# Minibinder design against a Flavobacteriaceae thioredoxin domain-containing protein

The target is a thioredoxin domain-containing protein from a Flavobacteriaceae bacterium, and the sequence used may cover only one domain of it. The site follows a largely hydrophobic helical stretch near the N-terminus, continues into the loop after it, and takes in a few residues from later in the chain.

Target sequence: MKKRWINIGVIVVLLLYWFTPLTYHLKLHANQILAPKPVISSADTKLKFEPWSLKDKNGIAFEFDESFQKPAFIFFFASWDIRSQAALHMIDKFYEKFHAEIDFYIVSNEDRELVVAYFEENDFGFSPMYYNLNESAPLAYKMNYSYLIDLNRNIRSEETQIQKWNSNQWFKTIEEFLKENE

Starting binder, 73 residues in three helices: ELSEREKRVIKILEKALEYVEKSSDDDDDDTVIYLLILFFAGIIVTSVVDDPPPKILSLFNRLKDKVFKKLFN

Predicted structure:
Amino acid sequence: MKKRWINIGVIVVLLLYWFTPLTYHLKLHANQILAPKPVISSADTKLKFEPWSLKDKNGIAFEFDESFQKPAFIFFFASWDIRSQAALHMIDKFYEKFHAEIDFYIVSNEDRELVVAYFEENDFGFSPMYYNLNESAPLAYKMNYSYLIDLNRNIRSEETQIQKWNSNQWFKTIEEFLKENE
Amino acid sequence: ELSEREKRVIKILEKALEYVEKSSDDDDDDTVIYLLILFFAGIIVTSVVDDPPPKILSLFNRLKDKVFKKLFN
């Protein structure tokens, strides 16, 4: 008797919680925990030679650095997407350790104003960049895709879903990668 | 073909279903545990997997049916 009312009560509370923003942190953490560990592969594909005009956090245009004096990490995000948000928090830890050795391109195709609101709520070490879909680019924007490019323009990591970029395994892998690409 | 995230989600759903299927219905503490299992499974299926394949949806529906059967039997 009493057990049935308790069950109904718990279901109602969980449903109310589900449809509120209170589940946000649960969704964020679930995406971080379930993200696979990234890998670096043998190079089979080079980044194609194509101009890529980007905009910085202030909307000022600049060109993607073709000199490759440092390796490049590229991540395509959408500020409204919970998977993208989880990834940005993991990339922040990667950035904190390696921003001096790797150029980070954290790129959205959204209007700047939408992205600024999200970044103002978060204390990321990197700034967002913007990509115009109507212009040429060496890579097509696809949300949550990532690329690690070495000094010879080889694509050494290409992922279609977010990864555990804050893991100690990744940091060790990157240290080894940087030694190989001196 | 299944991504690494989808494989992990399938493994989690299979373990949750195994736990719910093997457990007794007689304890009030188990009621809350079953609802929490279903709730977190729902979070994972809807927020971690963008377009869940039929296997994930089938496993989730089986989990849902087993949990509700234990709660309202």

All structures and binding outcomes here come from computation, and none has been measured.

Binder helix 2 lies along the target's helical stretch, from Asn7 to Leu34, and the loop following it reaches target Arg83. Binder helix 1 faces target Leu34, Ala35 and Pro36, together with Gln161 and Ile162. Each mutant is built from and compared with the current lead, which at first is the starting binder.

## 1. Glu4→Arg

With binder Glu4→Arg, the predicted interface is about as good as that of the current lead. Glu4, in helix 1, rests against target Pro36. Arginine keeps that contact and adds a hydrogen bond to the backbone of target Lys37, while binder Arg8 picks up contact with target Leu34. The additions bring no evident benefit, and the position seems to tolerate either charge. The lead keeps Glu4.

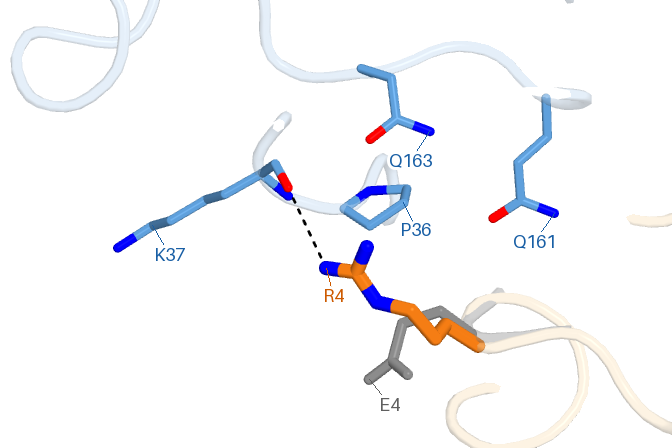
Binder Glu4→Arg beside target Pro36, Lys37, Gln161 and Gln163, with the old side chain in gray, the new one in orange and target residues in blue. Here and below, any dashes link polar atoms that lie close in one sampled model; the description keeps to bonds found in a majority of the models.

## 2. Ile12→Asn and Asp25→Ile

Introduce Ile12→Asn and Asp25→Ile, and the result is a predicted decline in binding. Binder Ile12, in helix 1, sits against target Leu34, whereas Asp25 is a loop residue with no lasting target contact. The mutant cannot be placed reliably on the target, so its contacts are unknown. A polar amide is a plausible mismatch for a leucine, though the loop change may also contribute. Neither mutation is kept.

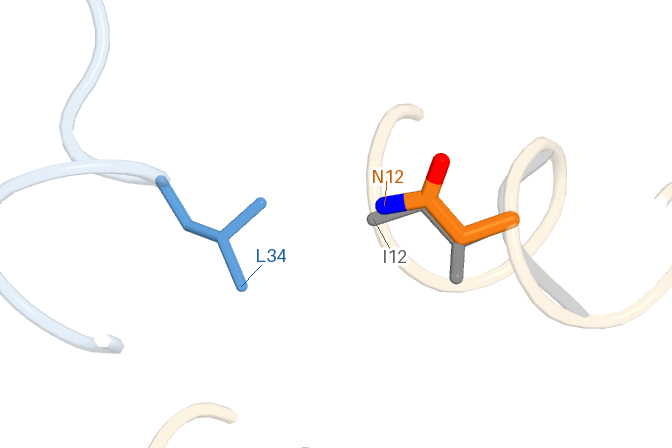
Binder Ile12→Asn near target Leu34, with the mutant laid onto the earlier design's pose.

## 3. Asp28→Asn and Phe39→Thr

The mutant carrying Asp28→Asn and Phe39→Thr is expected to be a weaker binder than the current lead. Binder Phe39, in helix 2, covers target Leu14, Tyr17 and Trp18, while loop residue Asp28 only grazes target Lys3. No dependable bound structure emerges for the mutant. Threonine is too short to span the same hydrophobic and aromatic patch, which makes it the likelier cause. Both mutations are dropped.

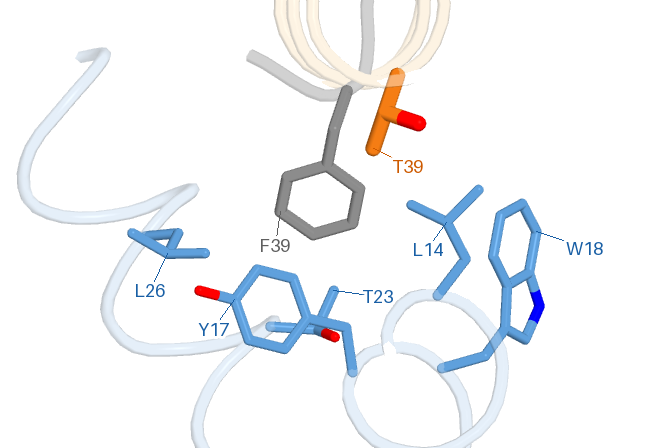
Binder Phe39→Thr with target Leu14, Tyr17, Trp18, Thr23 and Leu26.

## 4. Ile44→Arg and Ser47→Leu

With Ile44→Arg and Ser47→Leu installed, the design is modelled as an inferior binder. Both positions are in binder helix 2. Ile44 touches target Leu34, and Ser47 lies against target Lys27 while its backbone hydrogen-bonds to target Asn31 and Arg83. The mutant's placement is uncertain. Arginine brings charge to a hydrophobic contact, and leucine adds bulk where the binder backbone comes close to the target, so either could be responsible. The lead is unchanged.

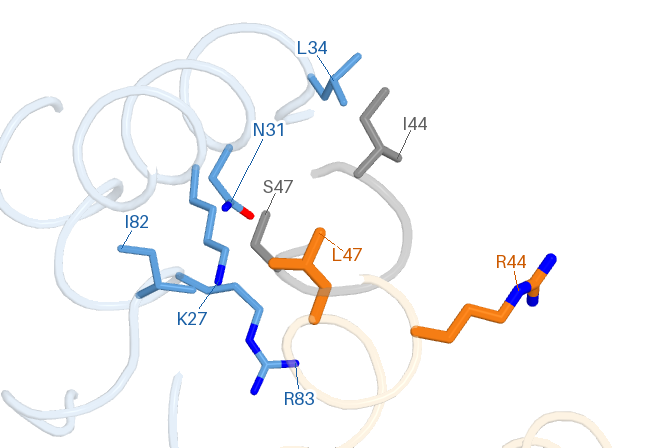
Binder Ser47→Leu and Ile44→Arg with target Lys27, Asn31, Leu34, Ile82 and Arg83.

## 5. Phe68→Met

Phe68→Met gives a computed interface roughly equal to that of the current lead. Binder Phe68, in helix 3, makes no consistent contact with the target, so exchanging it for another hydrophobic residue might well matter little. The mutant has no trustworthy pose, however, which leaves this weak evidence of tolerance. Phe68 stays.

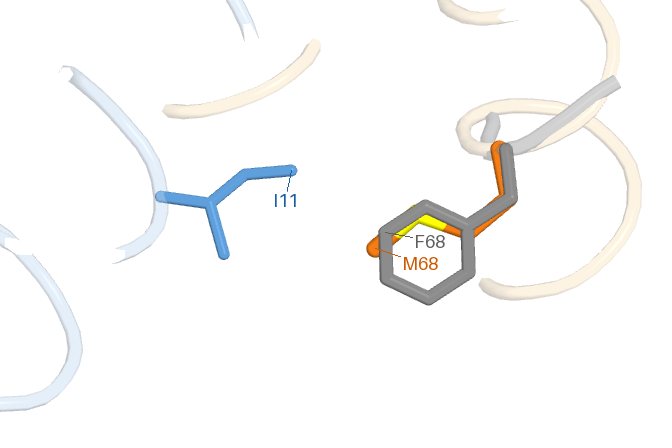
Binder Phe68→Met with target Ile11.

## 6. Gly42→Met and Val48→Tyr

Making Gly42→Met and Val48→Tyr together lowers predicted binding. In binder helix 2, Gly42 just brushes target Trp18, and Val48 nestles against target Ala30, Asn31 and Leu34. The mutant does not settle into a credible complex. Both replacements are much larger than the originals and may hold the helix away from the target, but their effects cannot be separated. Neither goes forward.

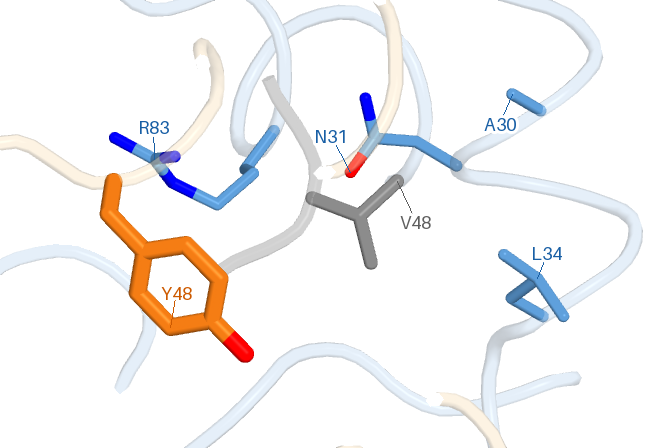
Binder Val48→Tyr with target Ala30, Asn31, Leu34 and Arg83, the mutant laid onto the earlier design's pose.

## 7. Phe39→Lys and Leu71→His

The Phe39→Lys and Leu71→His mutant is predicted to bind more weakly than the current lead. Binder Leu71, in helix 3, has only a glancing contact with target Asn7. Lysine at 39 would replace the ring over target Leu14, Tyr17 and Trp18 with a flexible, charged chain, although no reliable pose is available to show this. Both mutants lacking Phe39 fare worse, suggesting that the patch needs a large hydrophobic partner, but each carries a second mutation. The lead retains Phe39 and Leu71.

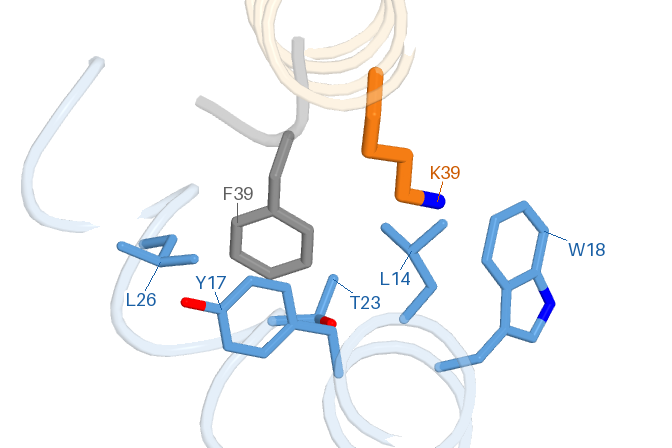
Binder Phe39→Lys with target Leu14, Tyr17, Trp18, Thr23 and Leu26.

## 8. Arg5→Met

With Arg5→Met in place, the design is predicted to be a far superior binder. Binder Arg5, in helix 1, hydrogen-bonds to target Asn31 and leans on Pro36, Gln161 and Ile162. Methionine gives up the hydrogen bond, keeps the other contacts and extends them to target Leu34 and Ala35.

This pocket is mostly nonpolar. A flexible, uncharged side chain can probably follow its shape without the cost of partly burying a charge. Because the mutation is made alone, the gain belongs to it, and this mutant becomes the current lead.

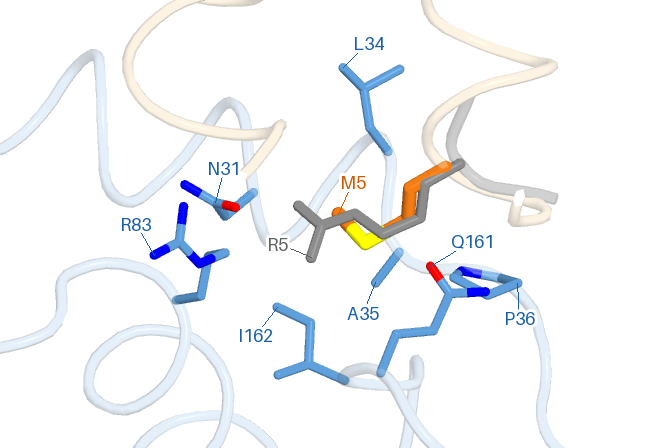
Binder Arg5→Met among target Asn31, Leu34, Ala35, Pro36, Gln161 and Ile162.

## 9. Ser3→Asn and Arg8→Lys

The interface with Ser3→Asn and Arg8→Lys is predicted to be better than that of the current lead. Just before binder helix 1, Asn3 preserves serine's hydrogen bond to target Gln161 and also lies against that residue. Within the helix, Lys8 retains arginine's hydrogen bond to the backbone of target Leu34, loses the one to Ala35, and shifts its packing from Pro36 to Leu34. Its charge remains near the similarly charged target Lys164. Binder Ile44 loses contact with target Leu34.

A closer fit around Gln161 or Leu34 may outweigh the losses, but neither mutation can be credited alone. Both join the lead.

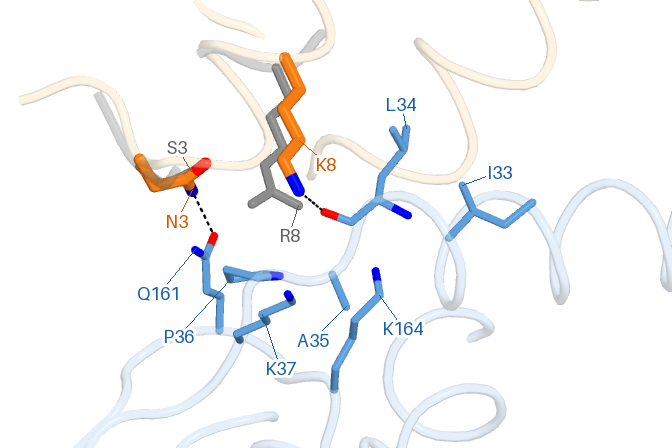
Binder Arg8→Lys and Ser3→Asn with target Leu34, Ala35, Pro36, Gln161 and Lys164.

## 10. Met5→Tyr and Val48→Leu

Introduce Met5→Tyr and Val48→Leu, and predicted binding falls sharply. Binder Tyr5 hydrogen-bonds to target Asn31 and still touches Leu34 and Ala35, but loses Pro36, Gln161 and Ile162. Binder Leu48 leaves valine's seat on target Ala30, Asn31 and Leu34 and only skims Arg83. Binder Ile12, Ser47 and Asp50 also lose their packing against target Leu34, Lys27 and Arg83, respectively.

Such widespread losses suggest that one or both larger side chains displace the binder. The lead keeps Met5 and Val48.

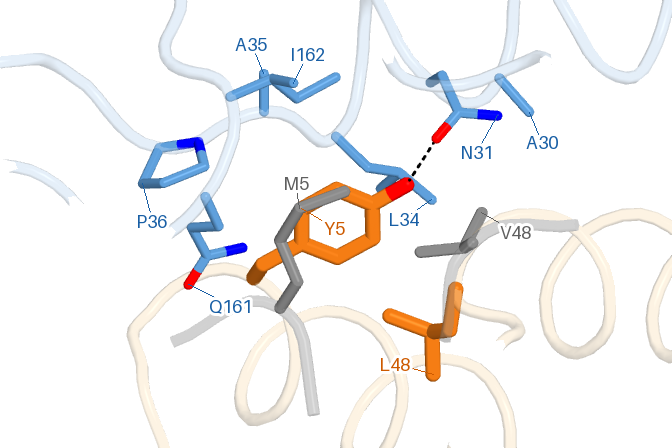
Binder Met5→Tyr and Val48→Leu with target Ala30, Asn31, Leu34, Pro36, Gln161 and Ile162.

## 11. Asp29→Ala

The Asp29→Ala mutant is computed to be neither appreciably stronger nor weaker than the current lead. The position lies in the acidic loop between binder helices 1 and 2, and neither side chain engages the target steadily. This charge appears to matter little to the interface, and the mutation is not adopted.

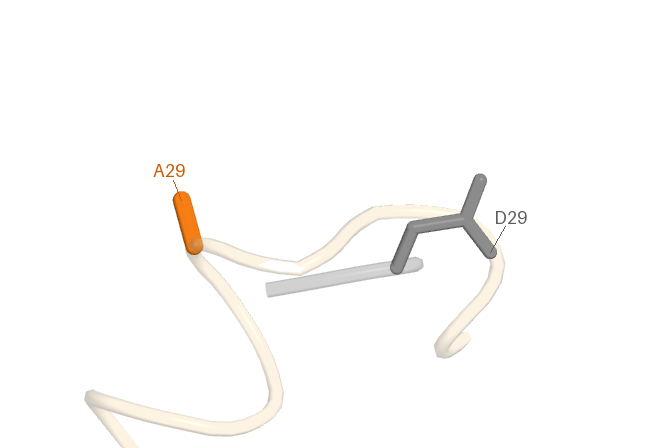
Binder Asp29→Ala, with the old binder laid onto the new pose and no target residue close enough to be drawn.

## 12. Met5→Phe and Ser47→Trp

With Met5→Phe and Ser47→Trp installed, the design is expected to be a much inferior binder. Its bound arrangement is too uncertain to yield contacts. At binder position 5, a rigid ring replaces the flexible chain that reaches from target Leu34 to Ile162. At 47, the largest side chain replaces a small one beside target Lys27, Asn31 and Arg83. Crowding is plausible at either place, and both mutations are discarded.

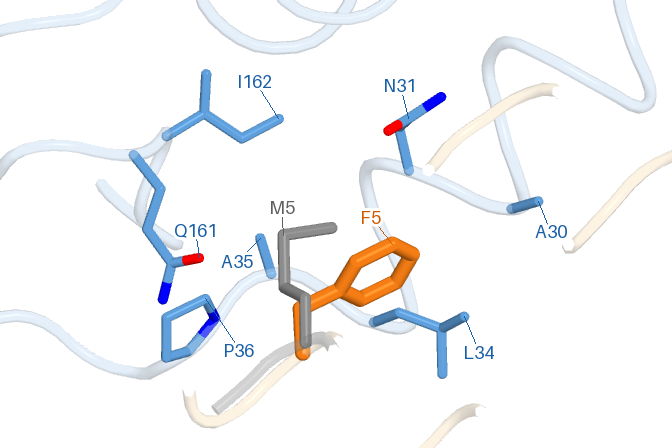
Binder Met5→Phe with target Asn31, Leu34, Ala35, Pro36, Gln161 and Ile162, the mutant laid onto the earlier design's pose.

## 13. Asp30→Pro and Asp50→Tyr

Asp30→Pro with Asp50→Tyr gives a predicted interface poorer than that of the current lead. Binder loop position 30 has no stable target contact before or after. Binder Asp50, in the loop after helix 2, forms a salt bridge with target Arg83, and tyrosine touches that arginine without pairing with its charge. The decline could reflect the bulky ring being a poor substitute there, or proline constraining the approach to helix 2. Neither mutation is retained.

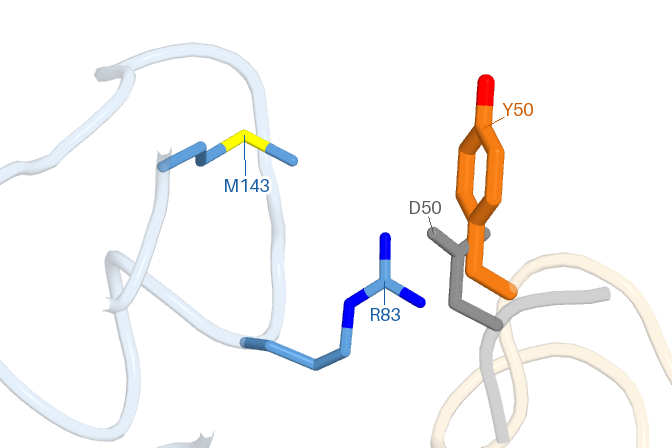
Binder Asp50→Tyr near target Arg83 and Met143.

## 14. Ser47→Gly and Asp50→Pro

Combining Ser47→Gly and Asp50→Pro improves predicted binding. Binder Gly47 keeps the backbone hydrogen bond to target Asn31 but gives up serine's contacts with Lys27 and Arg83. Binder Pro50 rests against target Arg83 with no salt bridge. Elsewhere, binder Met5 gains contact with target Asn31, while binder Ile43 and Thr46 come away from target Trp18.

The contacts alone do not explain the gain. Glycine may let the end of helix 2 settle closer, or proline may stiffen the following loop. The salt bridge is evidently dispensable in this setting, so its loss need not explain the Tyr50 mutant's result. Both mutations enter the lead.

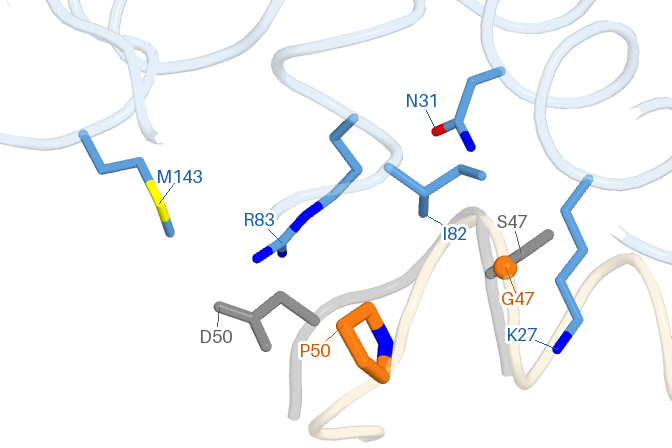
Binder Ser47→Gly and Asp50→Pro with target Lys27, Asn31, Ile82 and Arg83.

## 15. Pro54→Glu and Leu57→Ile

The mutant with Pro54→Glu and Leu57→Ile is modelled as binding about as well as the current lead. Both positions are in binder helix 3, with no persistent target contact in either version. Binder Ile43 and Thr46 regain target Trp18, and the backbone of binder Leu71 hydrogen-bonds to target Asn7. These indirect changes bring no clear advantage, so the lead stands.

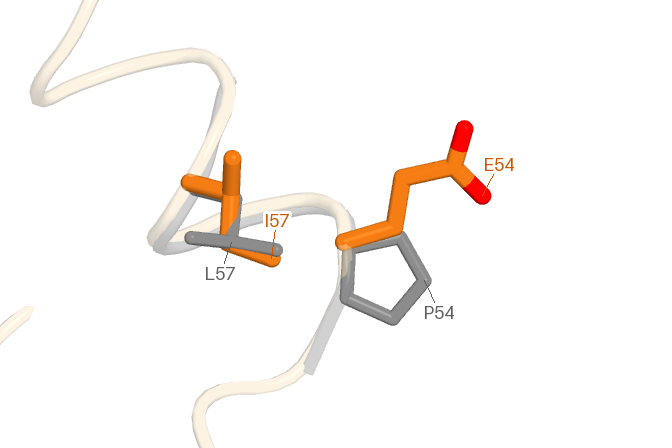
Binder Pro54→Glu and Leu57→Ile, with no target residue close enough to be drawn.

## 16. Glu4→Ala and Gly47→Val

With Glu4→Ala and Gly47→Val installed, the design is predicted to be a far poorer binder. Binder Ala4 hardly reaches target Pro36. Binder Val47 presses against target Trp18 and Lys27, and its backbone hydrogen bond switches from target Asn31 to Arg83.

Helix 2 gains contacts, with binder Thr31 hydrogen-bonding to target Asn7, Ile43 meeting Trp18 and Ile44 meeting Leu34. Meanwhile, binder Asn3 loses its packing against target Gln161, and Met5 loses target Asn31 and Ala35. Valine may tilt the binder at the expense of these N-terminal contacts, though the shortened residue 4 could also loosen them. Neither mutation is kept.

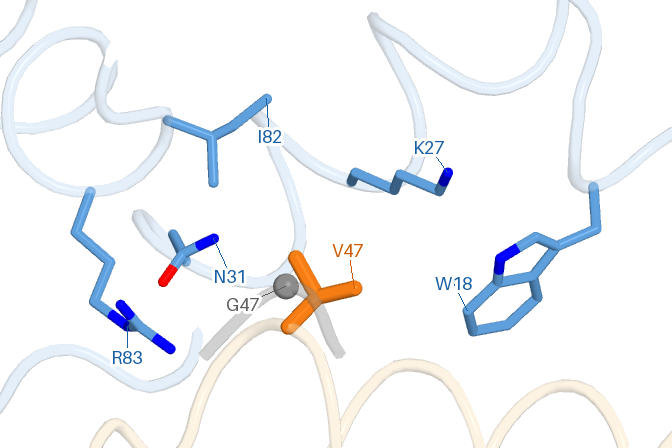
Binder Gly47→Val with target Trp18, Lys27, Asn31, Ile82 and Arg83.

## 17. Asp28→Asn and Thr31→Val

Asp28→Asn with Thr31→Val leaves the predicted interface about level with that of the current lead. Binder loop position 28 makes no steady target contact with either side chain. In helix 2, Val31 touches target Asn7 as the similarly shaped threonine does, and binder Ile43 regains target Trp18. The threonine hydroxyl seems unnecessary, and the apparent tolerance of Asn28 points further toward Phe39→Thr as the problem in mutant 3. The lead is unchanged.

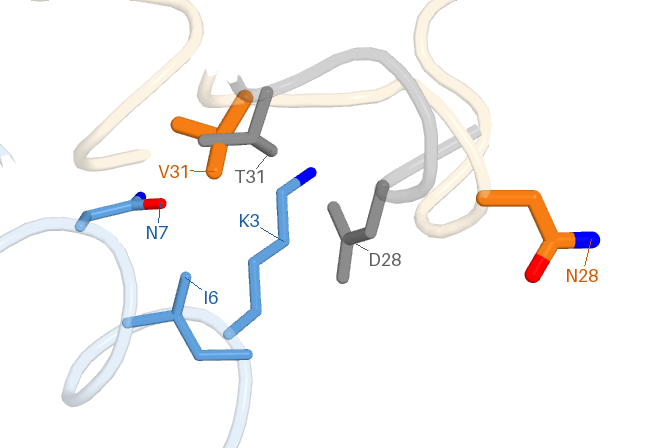
Binder Thr31→Val and Asp28→Asn near target Lys3, Ile6 and Asn7.

## The resulting design

The best design overall is mutant 14, which carries Ser3→Asn, Arg5→Met, Arg8→Lys, Ser47→Gly and Asp50→Pro. It is predicted to bind far better than the starting design, and its interface is modelled with confidence.

Final sequence: ELNEMEKKVIKILEKALEYVEKSSDDDDDDTVIYLLILFFAGIIVTGVVPDPPPKILSLFNRLKDKVFKKLFN

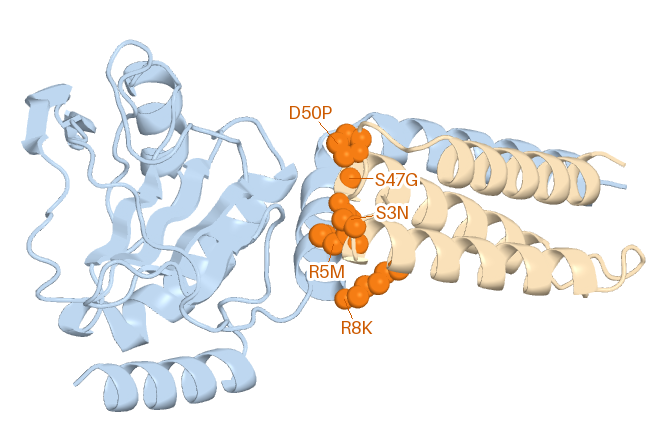
The whole final complex, with the target in pale blue, the binder in pale orange and side chains that differ from the start as orange spheres.

## What this target wants from a binder

The predictions most clearly favor a flexible hydrophobic side chain at binder position 5, where methionine fits among target Asn31, Leu34, Ala35, Pro36, Gln161 and Ile162. Around it, they favor the pairing of Asn3 against target Gln161 and Lys8 against target Leu34 and its backbone. Binder Ile12 adds nonpolar cover for Leu34, and either glutamate or arginine at position 4 serves beside target Pro36.

Along helix 2, they favor keeping the aromatic Phe39 over target Leu14, Tyr17, Trp18 and Leu26. Binder Leu35, Phe40 and Ile43 continue this hydrophobic face from target Val10 to Lys27, although none is tested by mutation. At the end of the helix, the preference is for compact residues: Gly47 hydrogen-bonding through its backbone to target Asn31, Val48 against target Ala30, Asn31 and Leu34, and Pro50 beside target Arg83.

The predictions argue against aromatic rings at binder position 5, anything larger than serine at 47 or valine at 48, and polar or charged replacements at 12, 39 and 44. These cautions all come from paired mutations, so each is provisional. Changes at binder positions 28, 29, 54 and 57, which lack steady target contacts, offer no predicted gain. Added contacts do not reliably help either, and the favored designs keep helix 1 seated around position 5 while leaving the end of helix 2 uncrowded.